# Interface review of a minibinder against SecB

The target was the protein-export chaperone SecB from Dethiosulfovibrio.

Target sequence: MLLLRKMTISTGCVLRFTDYKLERACFEGNPNYEKREGMIPLDLSLNREMKSISENSFSLSISVDVFEKPRENNYPFSVGVTVSGFFQVDDSVGLDLKNKLIETNAAAILFPYVRSIISQITLMANTDSTLILPPVNFVEMLRSEETKKTSE

Starting binder: SLIEILRELKDSSLEFPKEIYEKLGFKPTPAILEDIGFEIADTLYYAIEQLVDYYADKYSEEEVAEMRQILADFKADMEALRAEYKARIEAANQ

Predicted complex (target, then binder):
């Protein structure tokens, strides 16, 4: 807990990461899970939301939900995390490129926190294996495409 | 310019592991916490590489080559820093 607070770091003159906040962390086991042969496809939903706070500051929230509705879909569990990051922006660069750099870099800063929290939750829940989120394409993520990914 | 911005982003991205390890004093920490700073830097490297790939056809060959050199320097600097910090942690835990 305390060490996570020590991770608030400035990222230079274009974008400054000032803080983050865990908004939601949930886990639900499925006691009726029926184990089957083969690998379970990774059912993952990823969503993001950006909110302006002021002219030079904004927040970004990343939500990841894995194995939603585990009883209905016969998944061994479900896990969900939402993390918000808080950022400040310098006004020195061109608008289009600045926006793409800001949004991709903000997401790239926050996603390791989401991945780590999900891995820690599944480790603490003693699932058959600790869940590690796959890499993402941050350019495609910011185009607001809903993407479901299958684990290998 | 984009090249100047990328150079600033490279240098600032490497501050994440430095800040975390310096604040922790290179003391033994849970492995997940030790890796978060370098994981952030790795993720920033990947995001920046994706942007260079996306915009490559809008810049001259010379400009793209310079952007790719910044990425190569970023990876090399990160590998050097990771090795340095691994050695310092090992020395502290003898």
């Amino acid at each position: 807990m305390l060490l996570l607070r020590k991770m608030t770091i400035s990222t230079g003159c274009v974008l400054r990461f000032t803080d983050y906040k865990l908004e939601r962390a949930c886990f639900e086991g499925n006691p009726n899970y029926e184990k089957r042969e083969g690998m379970i496809p990774l059912d993952l939903s990823l969503n993001r939301e950006m909110k302006s706070i002021s002219e030079n500051s904004f927040s970004l929230s990343i939500s990841v939900d894995v194995f939603e509705k585990p009883r209905e879909n016969n998944y061994p569990f479900s896990v969900g995390v939402t993390v918000s990051g808080f950022f400040q922006v310098d006004d020195s660069v061109g608008l289009d490129l600045k926006n793409k750099l800001i949004e991709t870099n903000a997401a790239a800063i926050l996603f390791p926190y989401v991945r780590s929290i999900i891995s820690q939750i599944t480790l603490m829940a003693n699932t058959d294996s600790t869940l590690i989120l796959p890499p993402v394409n941050f350019v495609e993520m910011l185009r607001s495409e809903e993407t479901k990914k299958t684990s290998e | 310019s984009l090249i100047e911005i990328l150079r600033e982003l490279k240098d600032s991205s490497l501050e994440f592991p430095k800040e975390i390890y310096e604040k922790l004093g290179f003391k033994p920490t849970p492995a997940i916490l030790e890796d978060i700073g370098f994981e952030i830097a790795d993720t920033l490297y990947y995001a920046i590489e994706q942007l260079v790939d996306y915009y490559a056809d809008k810049y001259s060959e010379e400009e793209v080559a310079e952007m790719r050199q910044i990425l190569a320097d970023f990876k090399a600097d990160m590998e050097a820093l990771r090795a340095e910090y691994k050695a310092r942690i090992e020395a502290a835990n003898q």

Nothing here was measured: all structures and effects on binding are computed predictions.

## The two contact helices and their connecting loop

Step 1, F16W+I20T+L24F+L51Q, had a strongly negative predicted effect. In binder helix 1, F16 had rested against target I9, T11, F17 and I109, I20 against M7 and I9, and L24 against L3. Binder L51, in helix 2, had met target L101, T104 and V139. The variant could not be placed reliably; crowding or added polarity may have spoiled these largely hydrophobic contacts.

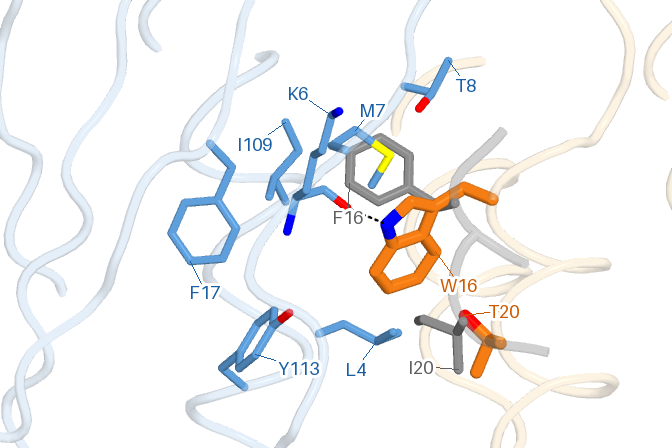
F16W and I20T, with old side chains gray, new ones orange and target residues, including M7, F17 and I109, blue. These views use one predicted model apiece and draw its polar contacts as dashes; only those that persist from model to model count as bonds in the text.

Step 2, E8I+E19V+E39Q+T43I, was predicted to be very harmful and left the binding mode uncertain. Binder E39 had formed a salt bridge with target R115, which neutral glutamine cannot do, and binder T43 had sat against target A108, P112 and F138, where isoleucine might crowd. Neither effect was separated from the helix 1 changes.

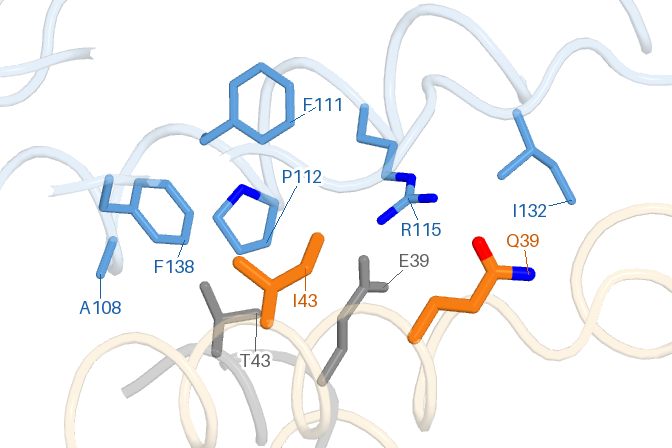
T43I and E39Q with target A108, P112, R115 and F138.

For step 3, L9D+Y54D, the prediction was strongly negative. Binder L9 had grazed target L101 and N105, while binder Y54 had leaned on target R143. No dependable placement emerged, perhaps because aspartate is costly to bury.

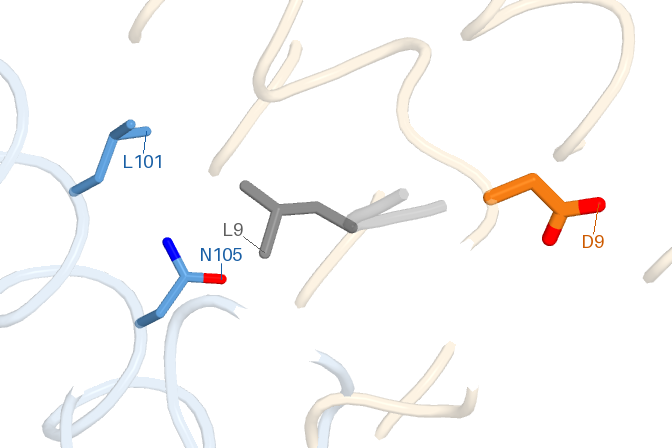
L9D, laid onto the parent's pose, with target L101 and N105.

Step 4, S12E+K23E+I32Y+I40V, was predicted to be helpful and became the parent. Binder S12 had touched target T11; glutamate instead lay along target G12 to V14, hydrogen bonding to the backbone of C13 and V14. In the binder loop, Y32 kept target Q120 and added L123, while the smaller V40 in helix 2 gave up target Y113. A carboxylate suits exposed backbone amides, so E12 plausibly contributed, though it was not tested alone.

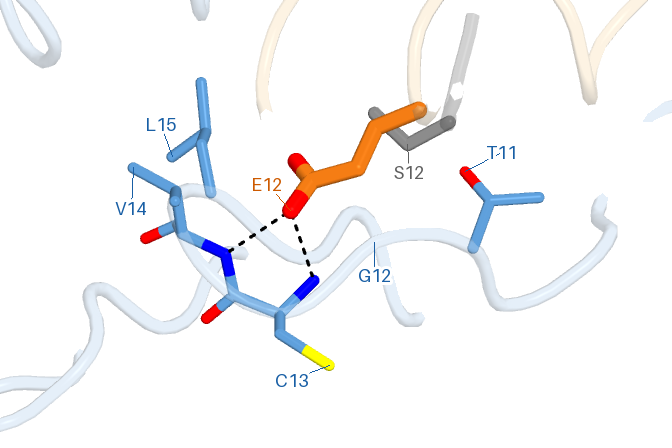
S12E with target T11 through L15.

The predicted effect of step 5, E23L+Y32L+Y55V, was strongly negative, with no trustworthy pose. Binder Y32 had covered target Q120 and L123, and binder Y55 had hydrogen bonded to target D96 and the L97 backbone. Their aliphatic replacements lacked tyrosine's reach and hydroxyl, which may explain the loss.

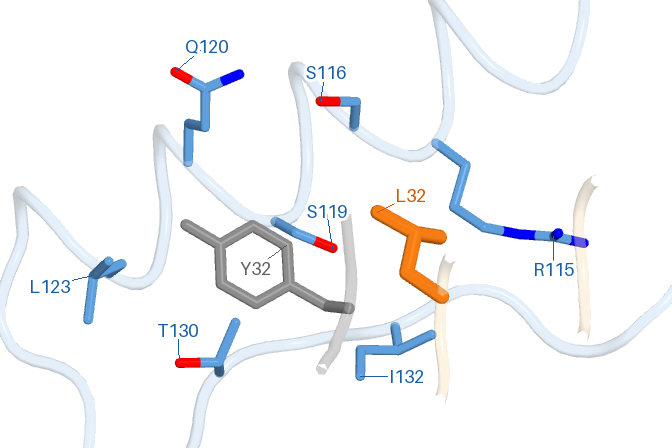
Y32L with target S119, Q120 and L123.

## Helix 2 beside target P112 and R115

Step 6, E39L+L51M, was predicted to do substantial harm, and the binder's position became unclear. Leucine could not preserve the salt bridge from binder E39 to target R115. Flexible methionine may also have fitted target L97 and K100 less well than binder L51 had.

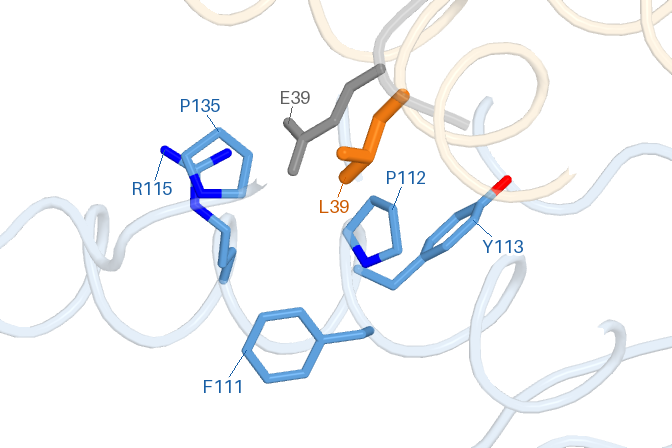
E39L, laid onto the parent's pose, with target P112, R115 and P135.

With I36L+E39D, step 7 had a positive predicted effect, and both changes were kept. Binder residue 36 stayed on target P112 and exchanged M7 for L3 and Y113. Binder D39 touched less of the target than glutamate had, but preserved the bridge to target R115, suggesting that charge mattered more than length. Elsewhere, binder E12 gained a hydrogen bond to the backbone of target L15.

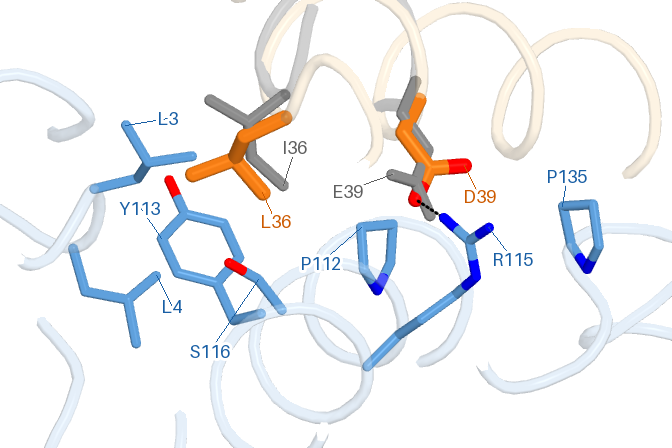
I36L and E39D with target L3, P112, Y113 and R115.

## Backbone contacts and the hydrophobic centre

Step 8, E12D+E23D+Y54R, was predicted to be harmful. Binder D12 lost the hydrogen bonds to the backbone of target C13, V14 and L15, probably for lack of reach. Binder D23 let go of target M7, and binder R54 brought a positive charge close to target R143, where repulsion may have added to the cost.

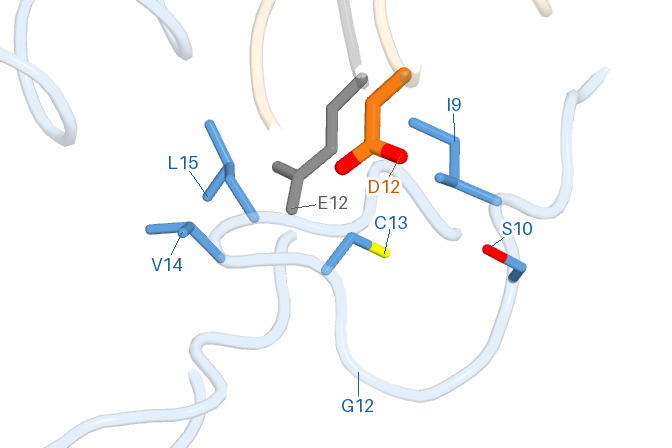
E12D with target I9, C13, V14 and L15.

A strongly negative prediction followed L44F+L51M in step 9. Binder L44 had nestled against target N105, A108 and I109, where a rigid ring may not fit. The variant had no reliable pose to confirm this, and L51M, shared with step 6, could also have been responsible.

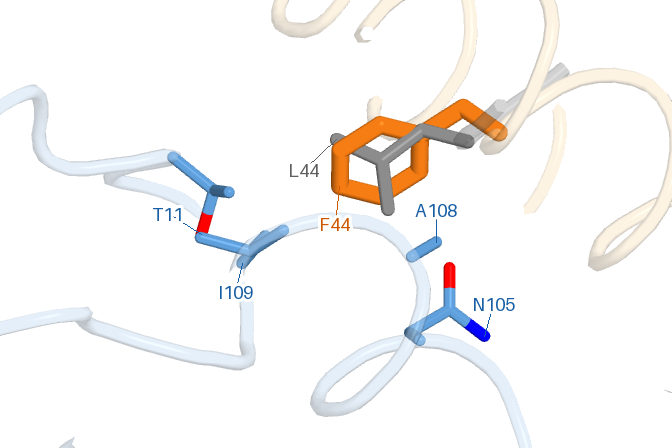
L44F with target N105, A108 and I109.

Step 10, I20M+L36F+L44G+Q50R, was predicted to be very harmful. Binder G44 only brushed target A108, giving up leucine's packing, and glycine also tends to weaken helices. Binder F36 reached target L4 and S116, and binder R50 formed a salt bridge with target E146, but binder V40 lost target I109. The added contacts apparently could not offset a hollowed centre.

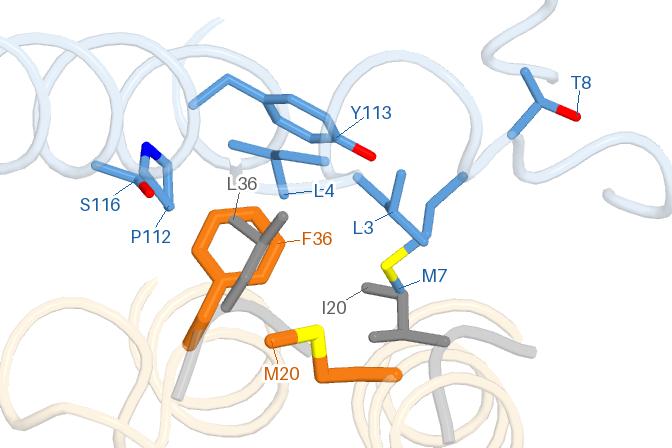
L36F and I20M with target L4, M7, Y113 and S116.

In step 11, E23H+L33A+I48F+Q50Y had a negative predicted effect. Binder F48 met target N105, and binder Y50 hydrogen bonded to target E146. However, binder H23 came away from target M7, and binder A33 from target S119 and Q120. Those losses, with the broken bond from binder E12 to target L15, may have outweighed the gains.

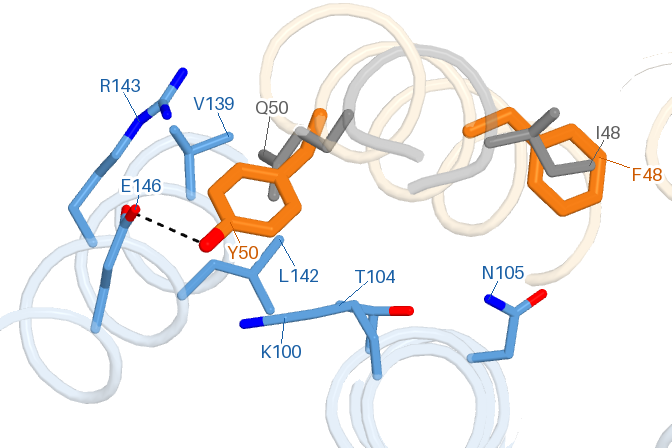
Q50Y and I48F with target T104, N105, R143 and E146.

## Helix 1 along the target's N-terminal segment

Step 12, E8Q+L24Q+M78I, was predicted to help and gave the next parent. Binder residue 24 traded packing against target R5 for a hydrogen bond to the target L2 backbone, a natural role for an amide and a possible source of the gain. Binder Q8 stayed on target V14, while binder residue 78, in helix 3, had no lasting target contact before or after.

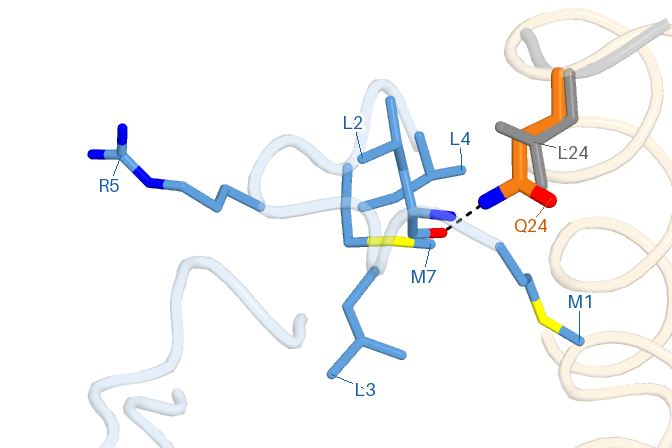
L24Q with target L2, L3, L4 and R5.

For Q8W+A31V, step 13, the predicted effect was strongly negative. Binder W8 spread over target G12, C13 and V14, while binder V31 lost alanine's faint contact with target I132. The binder shifted, separating its L9 from target V14 and its E12 from target C13. The bulky indole may have displaced its neighbours.

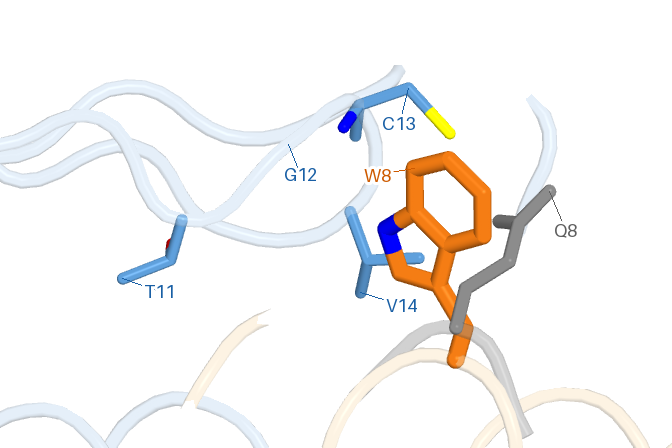
Q8W with target T11 through V14.

## The loop and the adjoining stretch of helix 2

Step 14, Y32A+L36F+A47L, was predicted to be severely harmful and yielded no convincing complex. Y32A removed the ring that had lain on target L123. The other changes added bulk against target P112 and Y113 and against target T104 and N105, possibly more than those surfaces could accept.

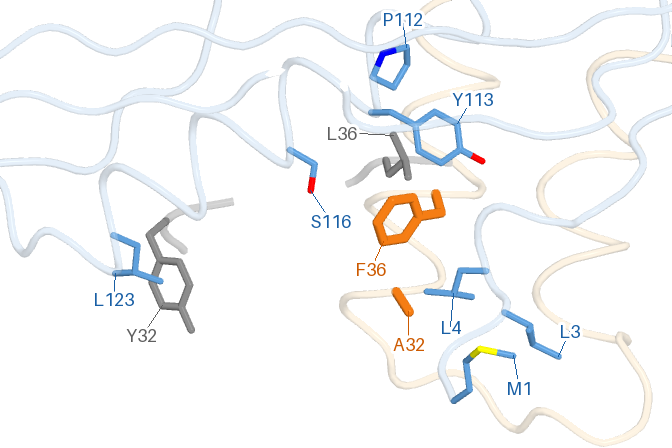
L36F and Y32A with target P112, Y113 and L123.

I20V+D39R+L44A, step 15, had a large negative predicted effect, leaving the pose unresolved. D39R replaced the acidic partner of target R115 with a like charge, and L44A cut back the side chain facing target A108 and I109. Either could have sufficed, and I20V may have loosened contact with target L4.

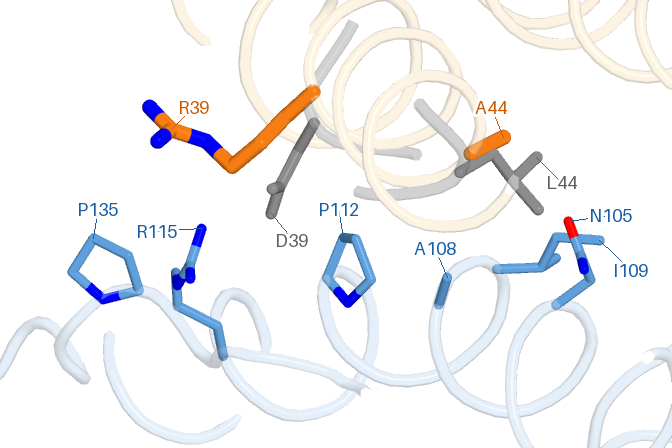
D39R and L44A with target A108, I109 and R115.

Step 16, Y32F+L36F+Q50E, was predicted to be very harmful. Binder residue 32 moved from target L123 to M1 and Q120, and binder F36 again reached target L4 and S116. In the binder loop, L33 lost its packing with target S119, and E34 with target R115. This suggested a disturbed loop, although no single change could be blamed.

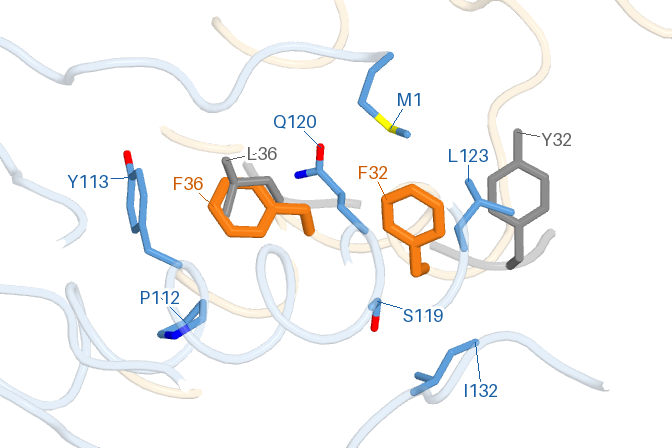
L36F and Y32F with target M1, Y113, Q120 and L123.

## The whole interface

The best design came from step 12 and carried E8Q+S12E+K23E+L24Q+I32Y+I36L+E39D+I40V+M78I. Its predicted advantage over the start was large, and its interface was modelled with confidence.

Final binder: SLIEILRQLKDESLEFPKEIYEEQGFKPTPAYLEDLGFDVADTLYYAIEQLVDYYADKYSEEEVAEMRQILADFKADIEALRAEYKARIEAANQ

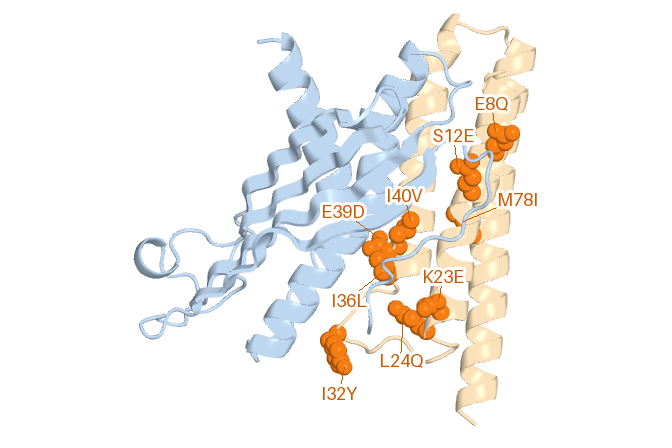
The final complex, with the target pale blue, the binder pale orange and side chains that differ from the start as orange spheres.

The predictions favored a hydrophobic centre of moderate bulk: binder L36, V40 and L44 across target A108, I109, P112 and Y113, with binder F16 against target M7, I9, F17 and I109. Around it, they favored a glutamate at binder 12 to reach the backbone of target V14 and L15, and an acid at binder 39 facing target R115. The preferred edges paired binder Q24 with the target L2 backbone, binder Y32 with target L123, and binder Y55 with target D96 and L97.

The predictions disfavored variants that removed the acid at binder 39, shortened E12, replaced Y32, L44 or L51, or put phenylalanine at 36 or tryptophan at 8. Every step combined changes, so these preferences remain inferences.